Substitutions in an antibody Fv against a Streblomastix strix U-box protein

The starting design was an antibody Fv modelled against a U-box domain-containing protein from Streblomastix strix, of which the sequence below may be a single domain. All structures and binding outcomes here were predictions, with no experimental measurements behind them.

Target: MNEGFICPITQEIMVDPVIAEDGISYEREAIVDWLKVNKTSPITRQRMSGRLQPDLELKKKIEYKN

Starting design: VH: QVQLVQSGAEVKKPGSSVKVSCKASGGSISNSVISWVRQAPGQGLEWMGWIVVIFDDTNYAQKFQGRVIITADESSNTAYMELNSLKSEDTAVYYCAKRDIRRGDNGRLRVDDDREIWGQGTMVTVSS VL: DIVLTQTPLSLPVSLGDQASISCRSSQSLYYKNIPTFLHWYLQKPGQSPKLLIYKASNRASGVPDRFSGSGSGTDFTLKISRVEAEDLGVYFCSQNYNFLYRTFGAGTKLELK

Predicted starting complex, target first:
Amino acid sequence: MNEGFICPITQEIMVDPVIAEDGISYEREAIVDWLKVNKTSPITRQRMSGRLQPDLELKKKIEYKN
Amino acid sequence: QVQLVQSGAEVKKPGSSVKVSCKASGGSISNSVISWVRQAPGQGLEWMGWIVVIFDDTNYAQKFQGRVIITADESSNTAYMELNSLKSEDTAVYYCAKRDIRRGDNGRLRVDDDREIWGQGTMVTVSS
Amino acid sequence: DIVLTQTPLSLPVSLGDQASISCRSSQSLYYKNIPTFLHWYLQKPGQSPKLLIYKASNRASGVPDRFSGSGSGTDFTLKISRVEAEDLGVYFCSQNYNFLYRTFGAGTKLELK
């Protein structure tokens, strides 16, 4: 799977990327809103919790590229 | 007008590789997503992968993982698709297609879906 | 791994007929407040595909208003209100729901009876 700079939900370049339990980075607000109504990964459709970790390395890469 | 012009037809032997080029004119590829899609004779469209050019960020269809390499050269305004270990089943027309990345009203960069420009296609024939 | 199933695979028509083409997704493409990333293309004989409809129902620039797209979730439809000779060719639906990959339907050939 590609770690890409584009949020799979919004199809926008991420500003505040977070890693979900499926190992995929999303825009924080998008995946938070998703998980409020869907208890599954947008990609794998498998159940996952709302646990999110900041993707600080990806955030730095995005900010460097502007 | 943005146009995508692809390299010419190629005839290849099984086991070899092909590298198809896709040159943009009338606009830059830098703020683009370039997809590669193929079509075997009489068949439908098969997505191979894409590159987000400004980030050199690629994603490949599982079927082609390990055999396909998609690259872009911003200085020549050209994207490339290389397919290795060719088989007769790889005989197809190979297309590149471009979508723009533009800044939206919220200030964020987004991939636009409302315009997609396709190259003319490149016939690759794989035969003994 | 989203499969798009188009029906019919061949659609014989007379000029002036209404035509209707179905695209069914193996997974729902609907989520609240998220665009439906389902698109339609026409490939005329000997030509590259051309975008007709994006995000289920929006006509691309220069596409006549006799083309319309509709649907949500798993079921999508492309309609042509009055078929013209220039509309003949193969129609594909496509999805890029998660941006990570795209898939295409097998195509529907619109041809004269």
């Amino acid at each position: 799977m590609n770690e890409g700079f584009i949020c799979p939900i919004t199809q926008e370049i991420m500003v505040d990327p977070v890693i979900a339990e499926d190992g995929i980075s999303y825009e924080r607000e998008a995946i938070v809103d998703w998980l409020k109504v869907n208890k599954t990964s947008p990609i794998t459709r498998q159940r996952m919790s709302g646990r999110l970790q900041p993707d600080l390395e990806l955030k730095k890469k995005i900010e460097y590229k502007n | 007008q943005v146009q995508l012009v692809q390299s010419g037809a190629e005839v290849k032997k099984p086991g070899s590789s092909v590298k198809v080029s896709c040159k943009a004119s009338g606009g830059s590829i830098s703020n683009s997503v370039i997809s590669w899609v193929r079509q075997a004779p009489g068949q439908g469209l098969e997505w191979m992968g894409w590159i987000v050019v400004i980030f050199d960020d690629t994603n490949y269809a599982q079927k082609f993982q390990g055999r396909v390499i998609i690259t872009a050269d911003e200085s020549s305004n050209t994207a490339y698709m290389e397919l290795n270990s060719l088989k007769s089943e790889d005989t197809a027309v190979y297309y590149c297609a471009k979508r723009d990345i533009r800044r939206g009203d919220n200030g964020r960069l987004r991939v636009d879906d409302d315009r997609e420009i396709w190259g003319q296609g490149t016939m690759v024939t794989v035969s003994s | 791994d989203i499969v798009l199933t188009q029906t019919p695979l061949s659609l014989p028509v007379s000029l002036g007929d209404q035509a209707s083409i179905s695209c069914r997704s193996s997974q729902s493409l609907y989520y609240k407040n998220i665009p439906t990333f389902l698109h339609w293309y026409l490939q005329k004989p000997g030509q590259s595909p051309k975008l007709l409809i994006y995000k289920a129902s929006n006509r691309a620039s220069g596409v006549p208003d006799r083309f319309s797209g509709s649907g949500s979730g798993t079921d999508f439809t492309l309609k042509i209100s009055r078929v013209e000779a220039e509309d003949l060719g193969v129609y594909f639906c496509s999805q890029n729901y998660n941006f990570l990959y795209r898939t295409f339907g097998a195509g529907t050939k619109l041809e004269l009876k």

Numbering is sequential along each chain and follows no antibody scheme. Binder residues are labelled VH or VL.

The VH loops covered the early part of the target's sequence. In CDR-H2, VH Phe55 lay against target Phe5, Ile13 and Lys65. In CDR-H3, VH Leu109 and VH Val111 made backbone hydrogen bonds with target Ile13 and Gln11 respectively, while VH Arg108 formed a salt bridge with target Glu27. On the VL side, CDR-L1 met target Ile9, Gln11, Trp34 and Arg45, and CDR-L3 reached target Ile6, Gln11, Trp34 and Ile43. This design served as the first running best.

1. Against the running best, the VL p.Tyr97Leu design tied on predicted affinity. The CDR-L3 tyrosine had rested against target Trp34, and leucine did the same, which suggested that this contact did not need an aromatic ring. Small shifts elsewhere, including a new hydrogen bond from VL Asn98 to the backbone of target Pro42, brought no net benefit. The substitution was not kept.

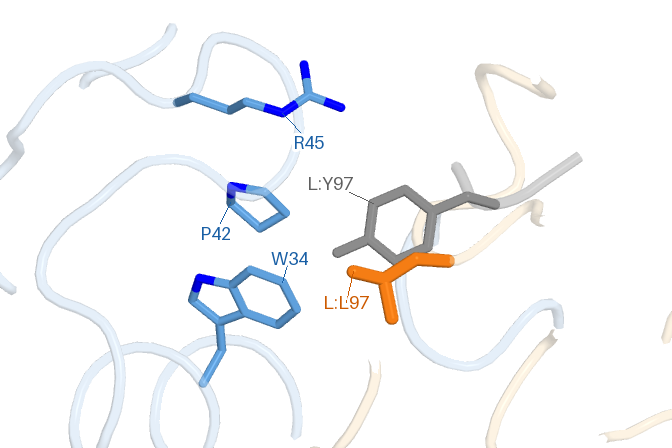
VL p.Tyr97Leu is shown with the old side chain in gray, the new one in orange, and target Trp34, Pro42 and Arg45 in blue. Throughout, dashed lines are the polar contacts of just the one model drawn; a bond that most other predictions lack is treated as absent in the text.

2. Grafting VL p.Gln27Asp onto the running best left its modelled grip on the target unchanged. In CDR-L1, a hydrogen bond to target Arg45 became a salt bridge with the same residue. Charged groups must shed water to pair, and that cost may have cancelled the added attraction. The glutamine stayed.

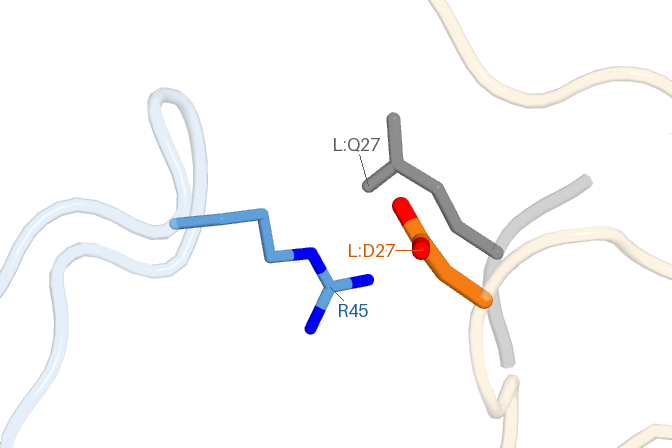
VL p.Gln27Asp is shown with target Arg45.

3. Predicted binding strength for VH p.Ile54Tyr/p.Asp57Glu seemed level with the running best. In CDR-H2, VH Ile54 had only grazed target Lys65, whereas tyrosine lay against it and formed hydrogen bonds. Glutamate at VH 57 preserved the hydrogen bond to the backbone of target Phe5 and the contact with Gly4, but no longer packed against Phe5. The changes may have offset each other or simply mattered little, and neither was kept.

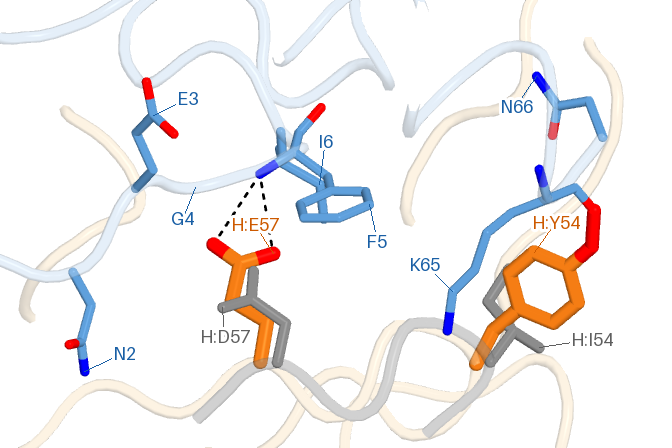
VH p.Ile54Tyr/p.Asp57Glu is shown with target residues including Gly4, Phe5 and Lys65.

4. With VH p.Asp57Phe/VL p.Tyr31Asp, binding to the target dropped, according to the model. Originally, VH Asp57 had hydrogen-bonded to the backbone of target Phe5, and VL Tyr31 in CDR-L1 had touched target Trp34 and Arg45. The new complex could not be placed reliably, so its contacts offered no explanation and neither substitution could be singled out. Both were discarded.

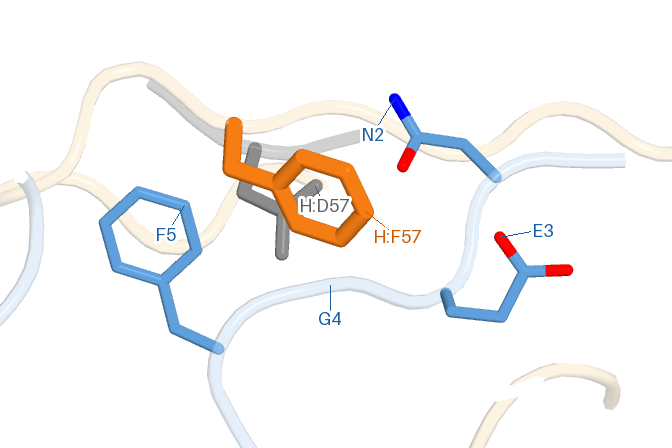
VH p.Asp57Phe is shown with target Asn2, Glu3, Gly4 and Phe5.

5. Computed affinity after VH p.Arg110Ile/VL p.Asn98Asp was reduced. VH Arg110 had lain against target Glu12, and VL Asn98 against target Ile43. Removing a positive charge and adding a negative one may have been unfavorable near the target's glutamates, but there was no dependable structure to check this against. The pair was dropped.

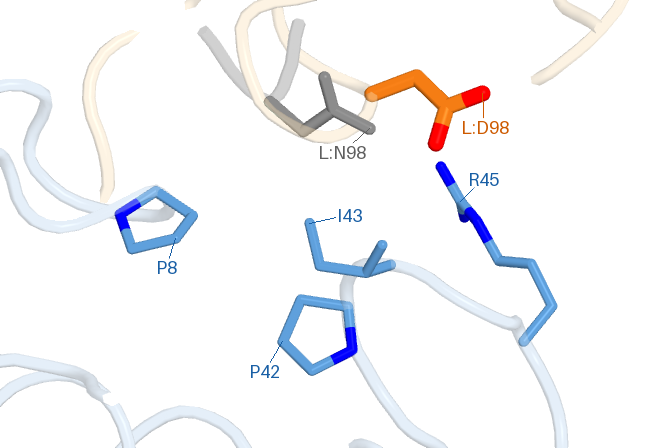
VL p.Asn98Asp is shown with target Pro8, Pro42, Ile43 and Arg45.

6. The VH p.Asp57Ser design tied with the running best on predicted affinity. Serine still touched target Phe5, but gave up the hydrogen bond to its backbone and the contact with target Gly4. Nearby, the backbone of VH Ile54 gained a hydrogen bond to target Lys65. The aspartate's bond therefore appeared dispensable or easily compensated, and serine was not adopted.

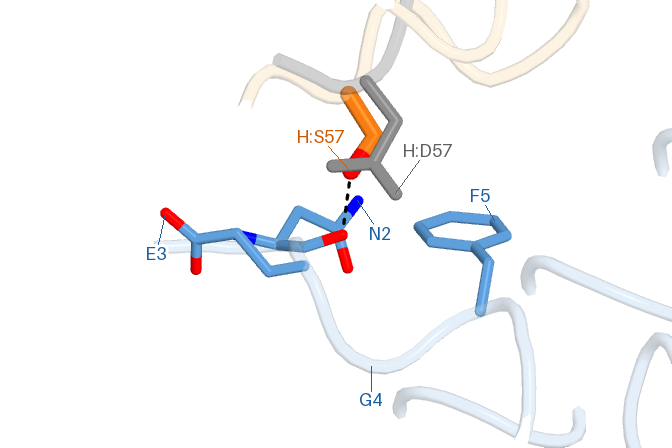
VH p.Asp57Ser is shown with the target stretch from Asn2 to Phe5.

7. Grafting VH p.Arg108Thr/VL p.Phe37Leu onto the running best loosened its predicted grip. Threonine lacked the charge with which VH Arg108 had paired with target Glu27, and leucine lacked the ring that VL Phe37 had laid against target Gln11. Either loss could have mattered, and the modelled arrangement was too uncertain to interpret. Neither substitution went forward.

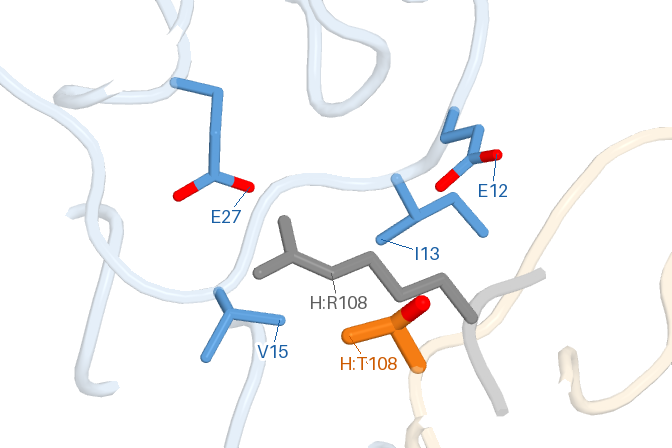
VH p.Arg108Thr is shown with target Glu12, Ile13, Val15 and Glu27.

8. Modelled binding strength for VL p.Tyr31His/p.Tyr97Val seemed level with the running best. Histidine stayed against target Trp34 but lost the tyrosine's packing and hydrogen bond with target Arg45. Valine left target Trp34 and only brushed Pro8, Ile9 and Gln11, while VL Phe99 gained contact with target Pro8. Neither tyrosine appeared essential, though the running best remained as it was.

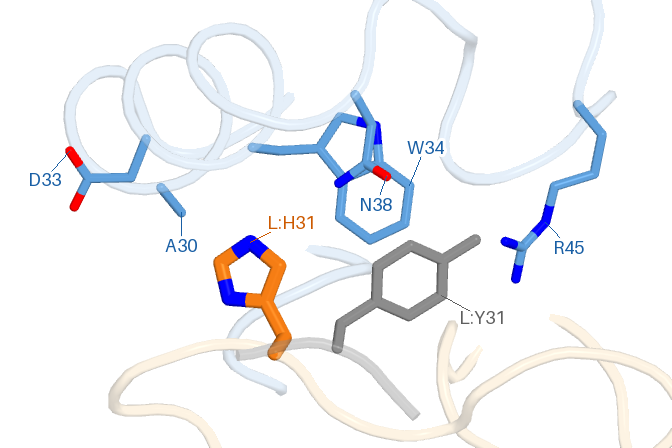
VL p.Tyr31His is shown with target residues including Asp33, Trp34 and Arg45.

9. With VH p.Arg108Lys/VL p.Phe99Ile, binding held steady in the model. Lysine lay against target Glu12 and Val15 without the arginine's salt bridge to Glu27, and isoleucine reproduced the phenylalanine's contacts with target Ile6 and Gln11. Conserving positive charge at one site and hydrophobic character at the other may have been enough. The pair was not retained.

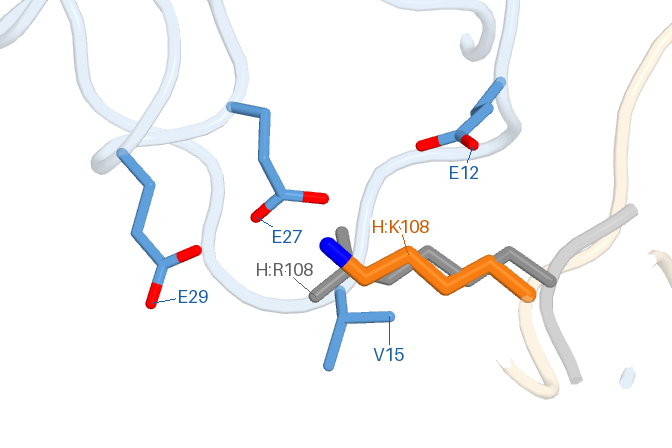
VH p.Arg108Lys is shown with target Glu12, Val15, Glu27 and Glu29.

10. Predicted affinity after VH p.Arg108Lys/VL p.Leu100Val was unchanged. This time lysine made the salt bridge to target Glu27 and lost the packing against Glu12. In CDR-L3, valine touched target Asn2, whereas leucine had touched target Ile43. Lysine had now tied in two arrangements, hinting that charge mattered more than an exact pairing. The starting design remained the running best.

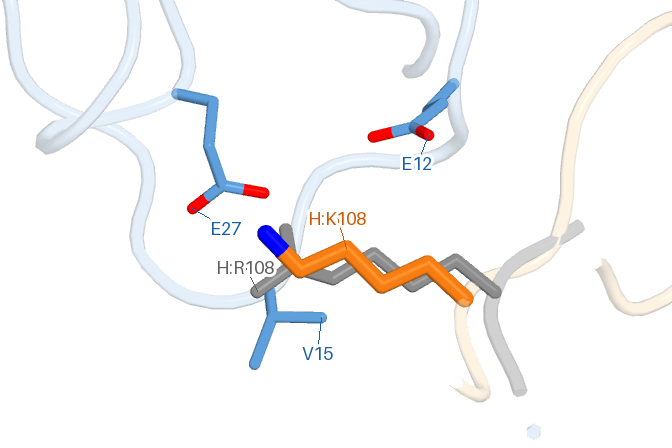
VH p.Arg108Lys is shown with target Glu12, Val15 and Glu27.

11. Against the running best, VL p.Ser28Asn/p.Phe37Ser tied on computed affinity. VL 28 bonded to target Arg45 through its backbone, and that bond survived the change of side chain. Serine at VL 37 replaced ring packing against target Gln11 with a hydrogen bond. Elsewhere, VH Arg110 gained a bond to the backbone of target Thr10, while VL Gln27 let go of target Arg45 and VL Asn96 lost its bond to target Gln11. These exchanges apparently balanced, and the design was set aside.

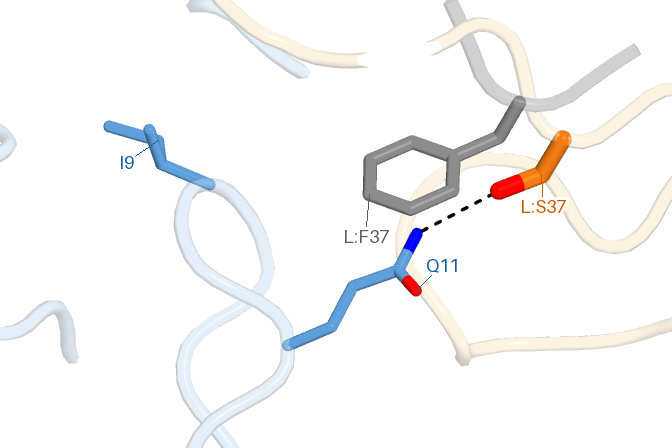
VL p.Phe37Ser is shown with target Ile9 and Gln11.

12. Adding VH p.Asp113Tyr/VL p.Tyr97Val to the running best left its expected grip unchanged. VH Asp113 in CDR-H3 had scarcely reached target Gln11, whereas tyrosine packed against it and hydrogen-bonded to its backbone. Valine at VL 97 lost target Trp34 but bonded to Gln11 through its own backbone. Extra hydrogen bonds often just replace bonds to water, which may explain the tie. Neither substitution was kept.

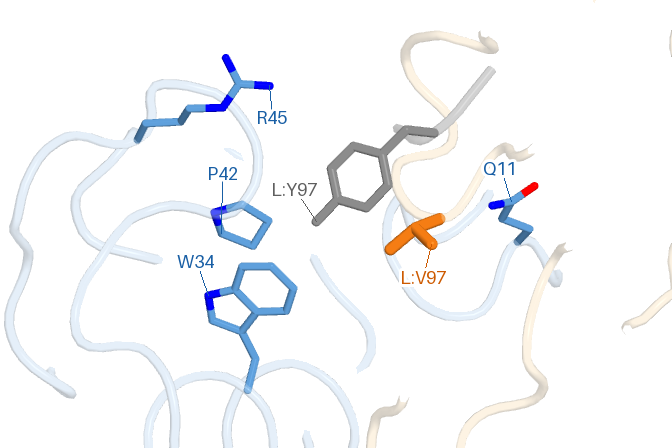
VL p.Tyr97Val is shown with target Gln11, Trp34, Pro42 and Arg45.

13. Predicted binding strength for VL p.Tyr31Arg seemed higher than for the running best. Arginine maintained the contact with target Trp34, gave up those with Arg45 and reached Ile9. VL Phe99 also gained packing and a backbone-to-backbone hydrogen bond with target Pro8. Arginine's long, flexible side chain can lie along nonpolar surfaces, and here it may have let the VL loops settle more closely. Histidine in design 8 had also released target Arg45, but had brought neither the Ile9 contact nor the backbone bond. This design became the running best.

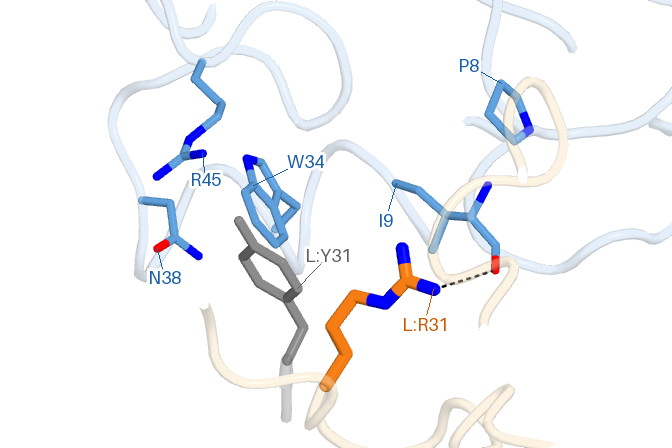
VL p.Tyr31Arg is shown with target Pro8, Ile9, Trp34, Asn38 and Arg45.

14. With VH p.Phe55Ala/p.Arg108Met, modelled binding dropped below that of the running best. Alanine still touched target Phe5 but could not span to Ile13 and Lys65 as the ring had. Methionine preserved the arginine's current packing against target Glu12 and Val15, without the salt bridge to Glu27. Lost hydrophobic coverage, lost charge or both could have been responsible, and the pair was rejected.

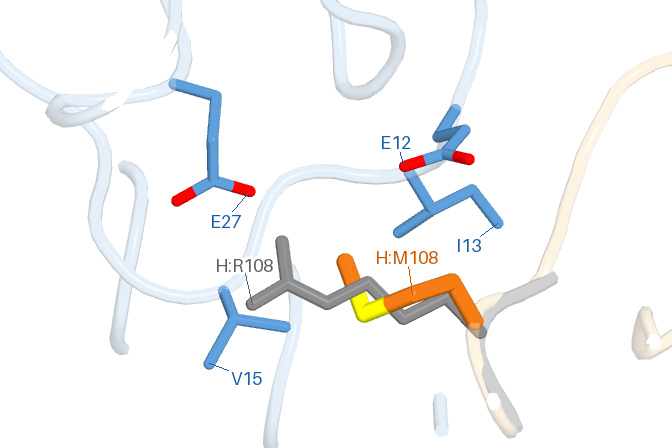
VH p.Arg108Met is shown with target Glu12, Ile13, Val15 and Glu27.

15. Predicted affinity after VL p.Phe99Trp was reduced. Like phenylalanine, tryptophan touched target Ile6, Pro8 and Gln11 and made the backbone bond with Pro8, so the contacts did not explain the loss. Since isoleucine had been tolerated in design 9, the larger indole may have been too bulky for this site. Phenylalanine stayed.

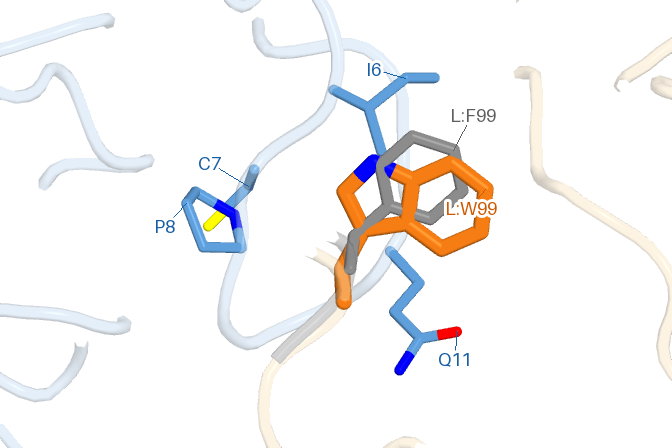
VL p.Phe99Trp is shown with target Ile6, Cys7, Pro8 and Gln11.

16. Against the running best, VH p.Leu109Tyr/VL p.Phe37Trp won on predicted affinity. Tyrosine retained the leucine's packing and backbone hydrogen bond with target Ile13, and tryptophan lay against target Gln11 as phenylalanine had. With the partners unchanged, the contacts gave no clear reason for the gain, although larger rings may have covered them more fully. Neither substitution was tested alone, and both were carried into the new running best.

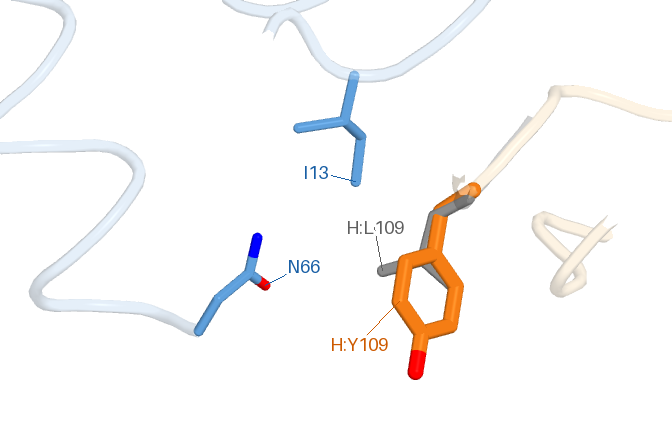
VH p.Leu109Tyr is shown with target Ile13 and Asn66.

17. Grafting VH p.Arg108Ser/VL p.Tyr101Lys onto the running best greatly loosened its predicted grip. Serine removed the long cationic side chain that had met target Glu12, Val15 and Glu27. Lysine placed a charge in CDR-L3, where tyrosine had only skimmed target Ile43. No trustworthy structure emerged, and the pair was discarded. Every design with a neutral residue at VH 108 had now fared worse, although each also carried a second substitution.

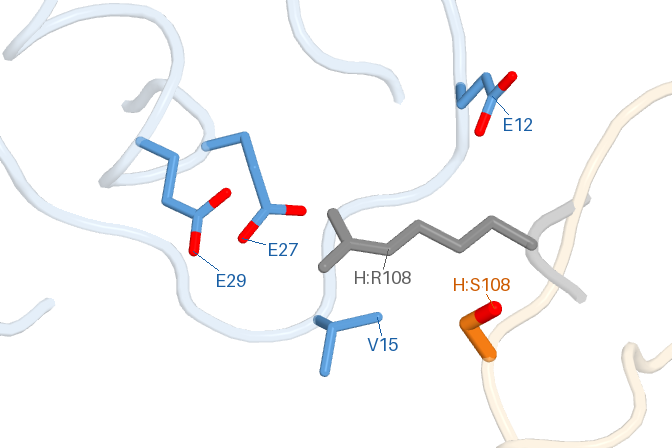
VH p.Arg108Ser is shown with target Glu12, Val15, Glu27 and Glu29.

18. Computed binding strength for VL p.Ile34Glu/p.Tyr101Phe seemed higher than for the running best. In CDR-L1, glutamate kept the isoleucine's contact with target Ile9 and extended to Thr10. Phenylalanine, like the tyrosine before it, hardly met target Ile43. Meanwhile, VH Arg110 gained a hydrogen bond to the backbone of target Thr10 and a salt bridge with target Glu12. The benefit may thus have been partly indirect, through a better placed arginine, and could not be assigned to either substitution alone. Both were kept.

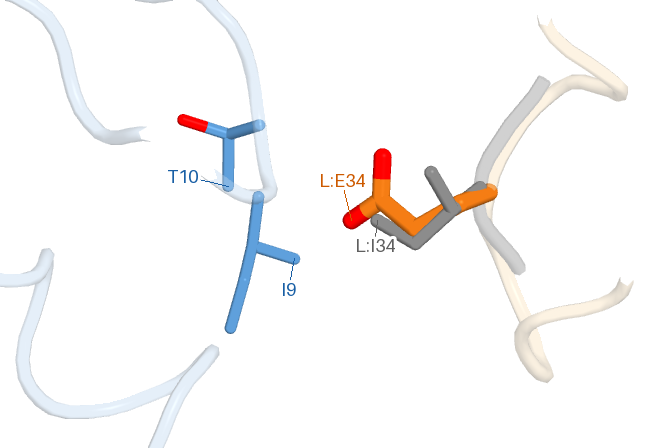
VL p.Ile34Glu is shown with target Ile9 and Thr10.

Design 18 was the best overall and was predicted to bind far better than the starting design, with moderate confidence in its modelled interface. It carried VH p.Leu109Tyr and VL p.Tyr31Arg/p.Ile34Glu/p.Phe37Trp/p.Tyr101Phe.

Final design: VH: QVQLVQSGAEVKKPGSSVKVSCKASGGSISNSVISWVRQAPGQGLEWMGWIVVIFDDTNYAQKFQGRVIITADESSNTAYMELNSLKSEDTAVYYCAKRDIRRGDNGRYRVDDDREIWGQGTMVTVSS VL: DIVLTQTPLSLPVSLGDQASISCRSSQSLYRKNEPTWLHWYLQKPGQSPKLLIYKASNRASGVPDRFSGSGSGTDFTLKISRVEAEDLGVYFCSQNYNFLFRTFGAGTKLELK

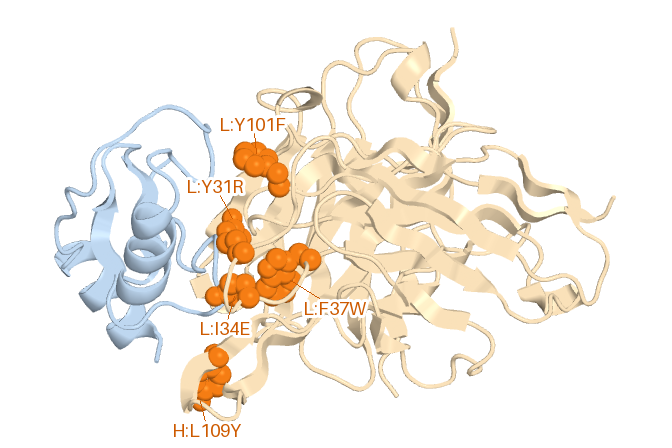
The whole final complex is shown with the target in pale blue, the binder in pale orange and the side chains that differ from the start as orange spheres.

Taken together, the predictions favored a binder that closely followed the target loop from Phe5 to Ile13. Backbone hydrogen bonds joined VL Phe99 to target Pro8, VH Val111 to target Gln11, and VH Tyr109 to target Ile13. Around these, the favored side chains were aromatic: VH Phe55 over target Phe5 and Ile13, and the jointly introduced VH Tyr109 and VL Trp37 over target Ile13 and Gln11. VL 99 appeared to suit a hydrophobic residue no larger than phenylalanine.

Arginine at VL 31, against target Ile9 and Trp34, was the only gain traced to a single substitution. The predictions also favored arginine or lysine at VH 108 and arginine at VH 110, facing the acidic patch of target Glu12 and Glu27, along with VL Glu34 near target Thr10 in combination with VL Phe101.

The clearest thing to avoid was tryptophan at VL 99. On the weaker evidence of paired substitutions, the predictions also disfavored neutral residues at VH 108 or VH 110, alanine at VH 55, phenylalanine at VH 57, aspartate at VL 31 or VL 98, leucine at VL 37 and lysine at VL 101. The changes tried at VL 27, VL 28 and VL 97 offered no predicted advantage.